Engineer: What surface does this 63-residue minibinder cover on its target, a ParB N-terminal domain-containing protein from an Anaerolineae bacterium?

The target sequence is MNVYQQVANNQRLAGNFTHGELAETERLFAQFKRRGLWEGVRGWASRRSAALTDLGSAVGTKTDLTSSNEGTQTVPLEKITGTLERNRTYDFDSNFRPTSDRTKERWMAVATLFRRGRTIAPIDLIQYGQRYFVVDGHHRVSVAKALGWDSLQANVTMIS

The starting binder is MRILYTRLPDRLFRQLRPLLRRRFPRFVRGKGLDPRGFRMVEEPERTPQGEEVAVYAESLDAQ

Computed backbone of the complex, before any changes:
């Protein structure tokens, strides 16, 4: 079962989340979102990009790229800074901190799964150079970063 | 109804197409939608920088 199926199932059973669990994950979301706003200002001052980069923009005009399946790997969260889905650049910054409330409910549902100790299915990533771009698992990356994790299991496709 | 999935250079898209197809239902579900009501659409585009493909989820009701 992938994380979206887990999230959908939990949303159908939302009455099973305690008031305490909802309050805790909401505070975590708000704190992580606020931290992202602050770091975005500092990143501009230090010339770090605050915006999440989509894969198409990162590869630009290069046409001689090839791909290979690299299997499941443990990937450092700090190297996961982009997305395949251009529209996710409106939901998250380059550190996968939420930039609005559009995705709050899904974020909180995923965070509840993490806090309950549920097994987290590997995310799907494309590697380009030293950076990883999320194909599936944007909320898992965001939540893992918010909880201070160092890495996630990921199915990696490398392009070079 | 169309929702942009990604936009890629044509040759890279051709190599990643199996991955995109395999993960397409998850993309649709990630938008809060039922994958059974959508198909993956590939639209070639010629730009000043070269050939690209825009990939969309398109609702089946629009046919």
């Amino acid at each position: 079962m992938n994380v979206y199926q887990q999230v959908a199932n939990n949303q159908r059973l939302a009455g099973n989340f305690t008031h305490g669990e909802l309050a805790e994950t909401e505070r975590l979301f708000a704190q992580f979102k606020r931290r992202g706003l602050w770091e975005g200002v500092r990143g501009w001052a230090s010339r770090r990009s605050a915006a999440l980069t989509d894969l198409g923009s990162a590869v630009g005009t290069k046409t001689d790229l090839t791909s290979s399946n690299e299997g499941t790997q443990t990937v450092p969260l700090e190297k996961i800074t982009g997305t395949l889905e251009r529209n996710r650049t409106y939901d998250f910054d380059s550190n996968f901190r939420p930039t609005s409330d559009r995705t709050k409910e899904r974020w909180m549902a995923v965070a509840t799964l993490f806090r309950r100790g549920r097994t987290i299915a590997p995310i799907d990533l494309i590697q380009y150079g030293q950076r990883y771009f999320v194909v599936d698992g944007h909320h898992r990356v965001s939540v893992a970063k918010a909880l201070g994790w160092d890495s996630l299991q990921a199915n990696v496709t490398m392009i070079s | 109804m169309r929702i942009l999935y990604t936009r890629l250079p044509d040759r890279l898209f051709r190599q990643l197409r199996p991955l995109l197809r395999r993960r397409f239902p998850r993309f649709v579900r990630g938008k809060g939608l039922d994958p059974r009501g959508f198909r993956m659409v590939e639209e070639p585009e010629r730009t000043p920088q070269g050939e690209e493909v825009a990939v969309y989820a398109e609702s089946l009701d629009a046919q």

Analyst: It covers a hydrophobic patch that includes target Leu55, Val59, Leu84, Ile126 and Ile159, bordered by acidic Asp64, Glu85, Asp124 and Asp136 and several arginines. The binder's first strand and helix supply nearly all the contacts. All structures and binding effects here are computed, not measured.

Engineer: Should I expect arginine in place of binder Lys31 to leave binding intact, or change it?

Analyst: Change it, for the better, by prediction. The salt bridge moves from target Glu85 to Asp91, perhaps through arginine's longer reach, and binder Gly30 gains a backbone hydrogen bond to target Arg88. This mutant becomes the running best.

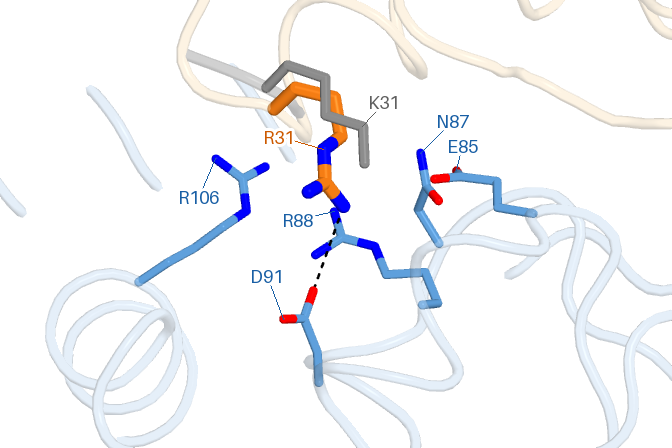
Arginine (orange) in place of Lys31 (gray), with target Glu85, Arg88 and Asp91 (blue). Here and below, any dashes link polar atoms that lie close in one sampled model; the text goes by what most predictions agree on, which may be fewer bonds.

Engineer: Before I order tyrosine in place of Gln15 and tryptophan in place of Gly30, do they hurt binding?

Analyst: Yes, predicted binding suffers badly. Gln15 hydrogen-bonds to target Ser67 and Gly30 to target Arg88, but the mutant cannot be placed reliably. Crowding by either ring is possible.

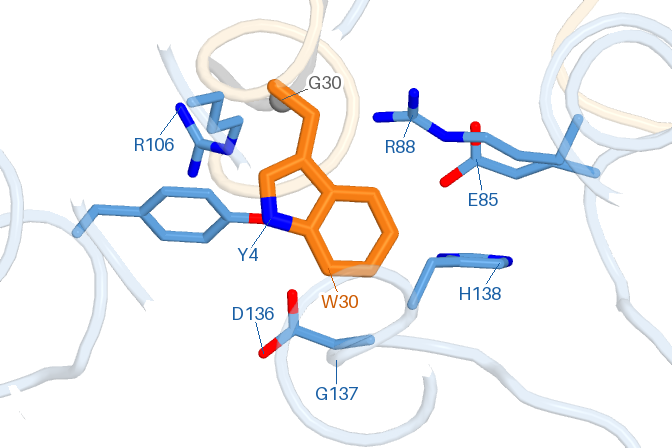
Tryptophan in place of Gly30, overlaid on the earlier pose, with target Tyr4, Arg88 and Arg106.

Engineer: Does tryptophan in place of Leu19 favour binding or disfavour it?

Analyst: Strongly disfavours it, in the model. Leucine rests against target Ile126, whereas the mutant has no convincing binding position. The indole is probably too bulky here.

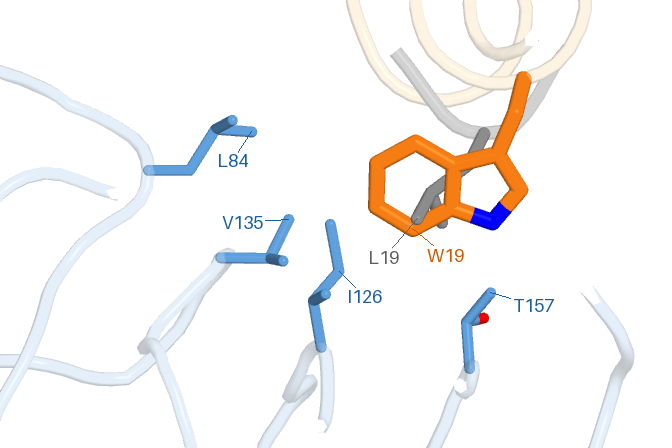
Tryptophan in place of Leu19, with target Ile126, Val135 and Thr157.

Engineer: Do phenylalanines in place of Leu12 and Arg26 weaken or strengthen binding?

Analyst: They greatly weaken predicted binding. Leu12 nestles among target Val59, Leu65 and Ile159, while Arg26 pairs with target Asp136. The mutant's placement is uncertain, and either added bulk or lost charge could be responsible.

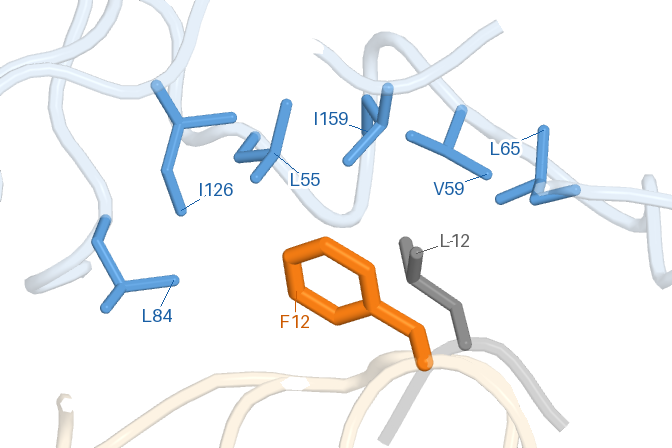
Phenylalanine in place of Leu12, with target Val59, Leu65 and Ile159.

Engineer: Claim: with proline in place of Leu4 and serine in place of Pro9, the mutant and the running best bind about equally. True or false?

Analyst: True, about equally, as predicted. Packing against target Arg86 and Val59 gives way to glancing contacts with Asn87 and Gly60. Gains elsewhere, including binder Leu16 against target Ile159, may compensate. Neither mutation is kept.

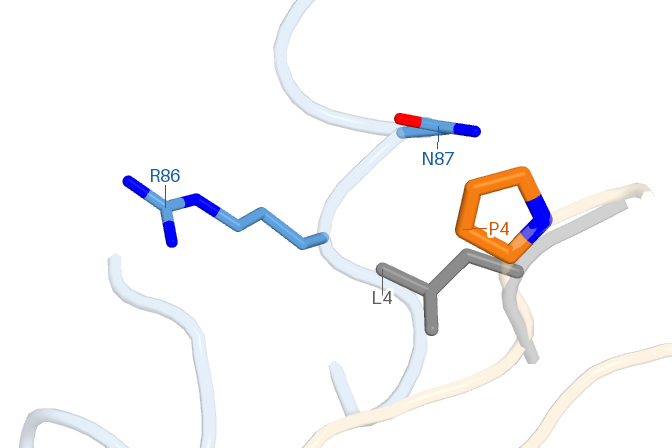
Proline in place of Leu4, with target Arg86 and Asn87.

Engineer: Is leucine in place of Tyr5, with proline in place of Arg17, an upgrade or a downgrade?

Analyst: A large predicted downgrade, with no dependable pose. Tyr5 lies against target Leu84 and Glu85. Arg17 makes no lasting target contact, but proline could disrupt its helix, so either mutation may be at fault.

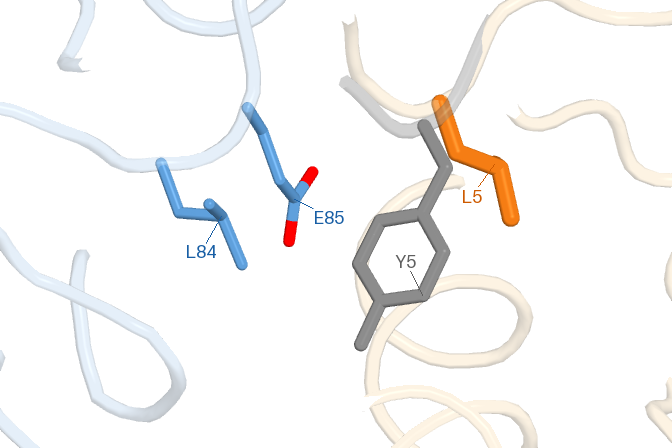
Leucine in place of Tyr5, overlaid on the earlier pose, with target Leu84 and Glu85.

Engineer: Should I expect isoleucine in place of Thr6 and lysine in place of Arg26 to change binding?

Analyst: Yes, expect it to be much worse. Isoleucine loses threonine's hydrogen bond to the backbone of target Leu84. Lysine keeps the salt bridge to target Asp136 but sits near the target's positive Arg140. The binder shifts, losing strand contacts, and the two effects cannot be separated.

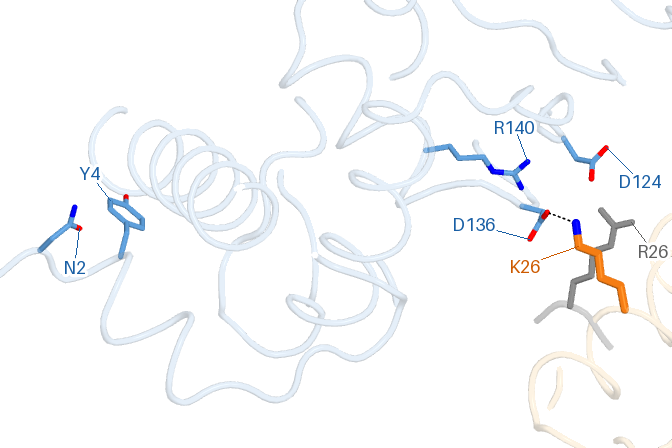
Lysine in place of Arg26, with target Tyr4, Asp136 and Arg140.

Engineer: Before I order histidine in place of Gln15 and valine in place of Leu19, do they hurt binding?

Analyst: Yes, modelled binding suffers greatly. Histidine adds contacts with target Leu65 and Ile159, but valine leaves target Ile126 for Thr157. The pose shifts and binder Leu4 and Tyr5 lose their packing, which may outweigh the local gains.

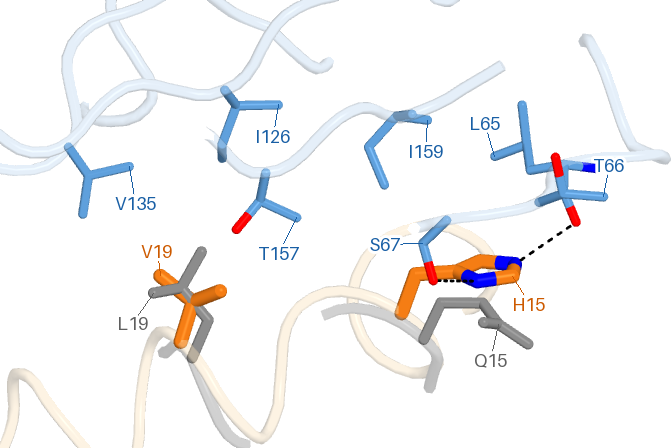
Histidine in place of Gln15 and valine in place of Leu19, with target Ser67, Ile126 and Thr157.

Engineer: Does alanine in place of Leu16 favour binding or disfavour it?

Analyst: Heavily disfavours it, by prediction. Leucine touches target Ile126; alanine meets target Leu84 instead, as the binder moves and sheds packing at its Leu4 and Tyr5. A methyl group seems too small to seat the helix.

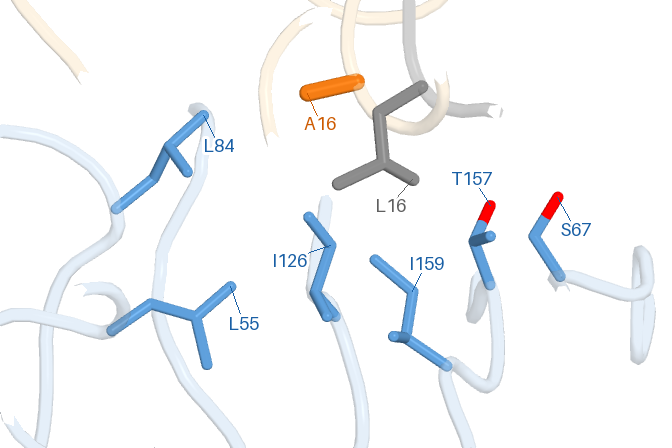
Alanine in place of Leu16, with target Leu84, Ile126 and Ile159.

Engineer: Do glutamates in place of Tyr5 and Leu12 weaken or strengthen binding?

Analyst: They sharply weaken computed binding, and no reliable pose emerges. In the old arrangement, one charge would approach target Glu85 and the other the target's hydrophobic Val59, Leu65 and Ile159. Either could be costly.

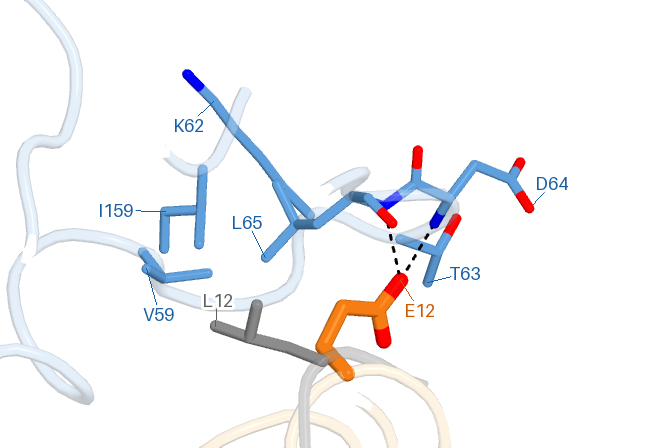
Glutamate in place of Leu12, with target Val59, Leu65 and Ile159.

Engineer: Claim: phenylalanine in place of Arg29, with tryptophan in place of Gly30, matches the running best. True or false?

Analyst: False; predicted binding is far worse. Arg29 leans on target Tyr4 and Gly30 bonds to target Arg88, but the mutant's contacts are unresolved. Both mutants carrying Trp30 fare badly, which casts suspicion on it without isolating it.

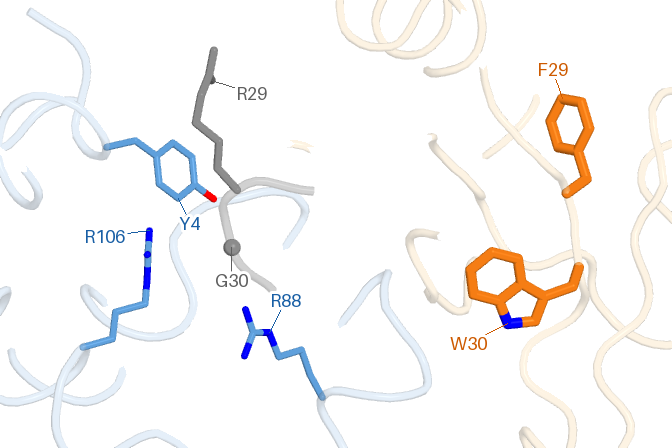
Phenylalanine in place of Arg29 and tryptophan in place of Gly30, overlaid on the earlier pose, with target Tyr4, Arg88 and Arg106.

Engineer: Is tryptophan in place of Leu16 an upgrade or a downgrade?

Analyst: A steep predicted downgrade. Leucine's fit against target Ile126 gives way to an uncertain pose. Taken with alanine, this suggests a site that needs a medium-sized side chain.

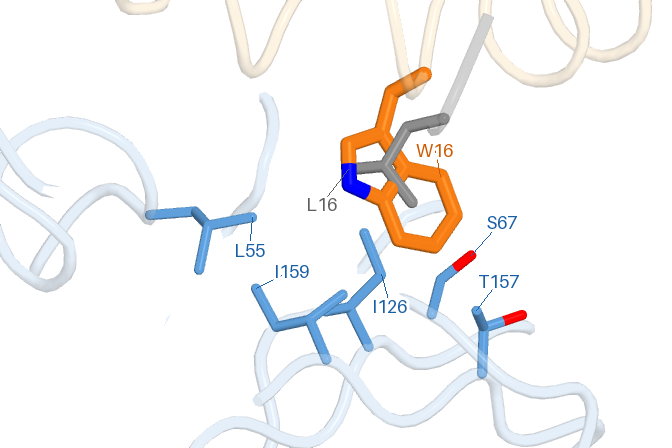
Tryptophan in place of Leu16, with target Leu55, Ile126 and Ile159.

Engineer: Should I expect histidine in place of Tyr5 to leave binding intact, or change it?

Analyst: Expect a change for the worse. Histidine still touches target Glu85 and adds a backbone hydrogen bond with target Arg86, but loses target Leu84. Tyrosine's larger, less polar ring probably covers that leucine better.

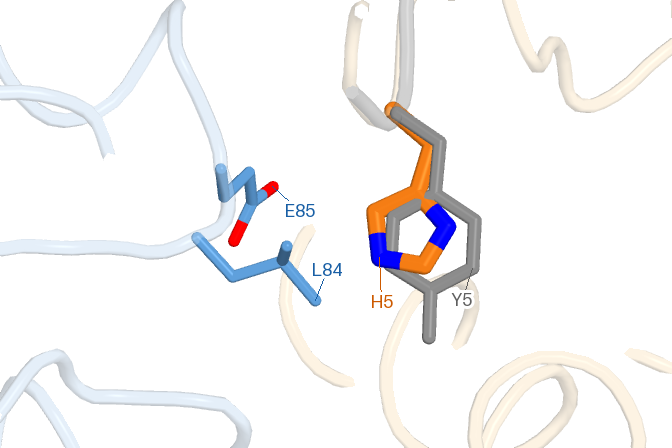
Histidine in place of Tyr5, with target Leu84 and Glu85.

Engineer: Before I put leucine in place of Phe27 on the order sheet, does it hurt binding?

Analyst: Yes, predicted binding suffers severely. The side chain moves from target Glu85 to Val135, while binder Leu20 loses target Leu84 and binder Arg23 loses target Val135. The ring may support the packing around it.

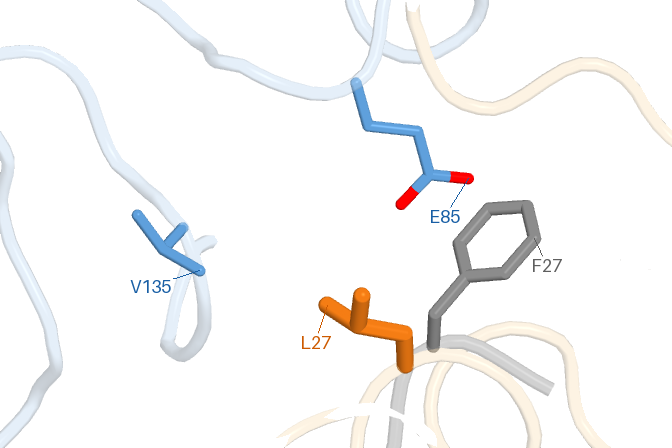
Leucine in place of Phe27, with target Glu85 and Val135.

Engineer: Do valine in place of Arg29 and histidine in place of Arg31 favour binding or disfavour it?

Analyst: They favour it, in the prediction. Position 29 trades target Tyr4 for hydrophobic Val7. Histidine gives up the salt bridge to target Asp91 and hydrogen-bonds to target Glu85. Less positive charge near target Arg88 may help, though neither mutation earns the credit alone. Both enter the running best.

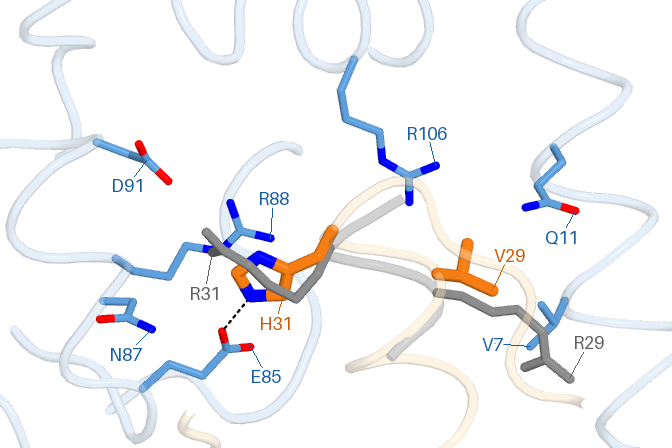
Valine in place of Arg29 and histidine in place of Arg31, with target Val7, Glu85 and Arg88.

Engineer: Do glutamate in place of Arg26 and valine in place of Phe27 weaken or strengthen binding?

Analyst: They weaken modelled binding greatly. Glutamate stays against target Asp136, putting an acid where the salt bridge was, while valine touches target Glu85 with a smaller side chain. Both may contribute.

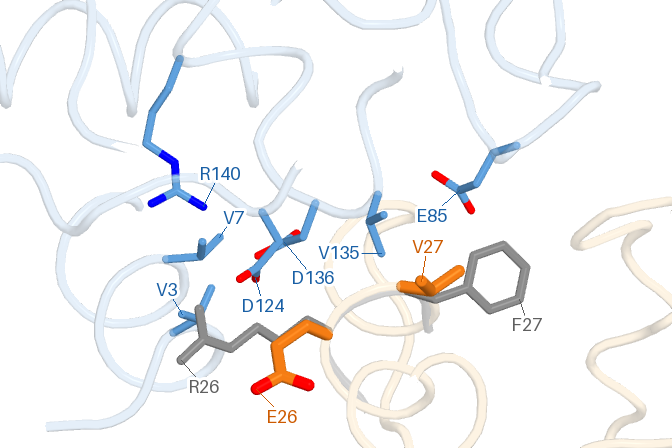
Glutamate in place of Arg26 and valine in place of Phe27, with target Val3, Glu85 and Asp136.

Engineer: Claim: serine in place of Arg11, with asparagine in place of His31, binds about as well as the running best. True or false?

Analyst: False; it is predicted to bind far worse. Arg11 forms a salt bridge with target Asp64, and His31 bonds to target Glu85. Losing either could matter, but the mutant's structure is too uncertain to tell.

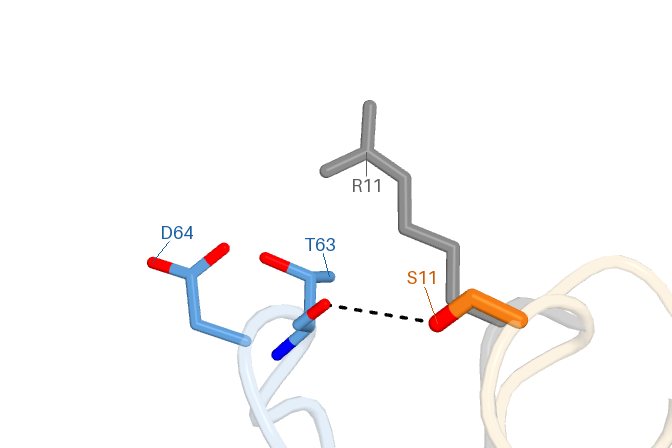
Serine in place of Arg11, with target Thr63 and Asp64.

Engineer: Is arginine in place of Leu16 an upgrade or a downgrade?

Analyst: A major predicted downgrade, without a trustworthy pose. A long, charged side chain presumably fits poorly where leucine meets target Ile126.

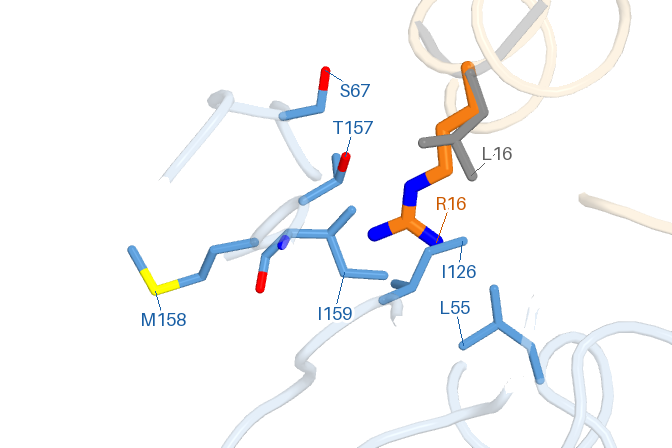
Arginine in place of Leu16, overlaid on the earlier pose, with target Leu55, Ile126 and Ile159.

Engineer: Which design is best overall?

Analyst: The one with valine in place of Arg29 and histidine in place of the original Lys31. Its interface is confidently modelled, and its predicted binding is far better than the starting design's.

Its sequence is MRILYTRLPDRLFRQLRPLLRRRFPRFVVGHGLDPRGFRMVEEPERTPQGEEVAVYAESLDAQ

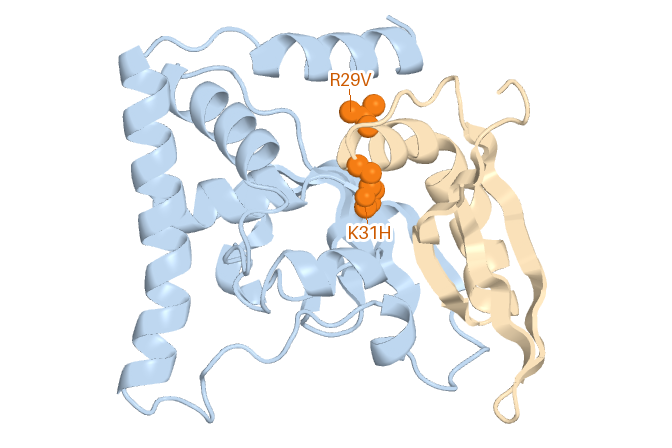
The final complex, target pale blue and binder pale orange, with side chains that differ from the start as orange spheres.

Engineer: What does this target want from a binder?

Analyst: The predictions favour medium-sized hydrophobic side chains at binder Leu16 and Leu19, against target Ile126, and aromatic rings at binder Tyr5 and Phe27, over target Leu84 and Glu85. Single mutations support those four choices.

Paired mutations argue less firmly for keeping binder Leu12 in its hydrophobic site, Thr6 and Gln15 as hydrogen-bond partners, Gly30 small, and Arg11 and Arg26 opposite target Asp64 and Asp136. Binder Val29 and His31 are favoured together, one for packing and one for a hydrogen bond, while positions 4 and 9 appear more tolerant.

The predictions discourage shrinking, enlarging or charging binder Leu16, putting tryptophan at 19, or removing the ring at 27. More tentatively, they argue against proline in the middle of the helix and acids facing the target's hydrophobic or acidic residues.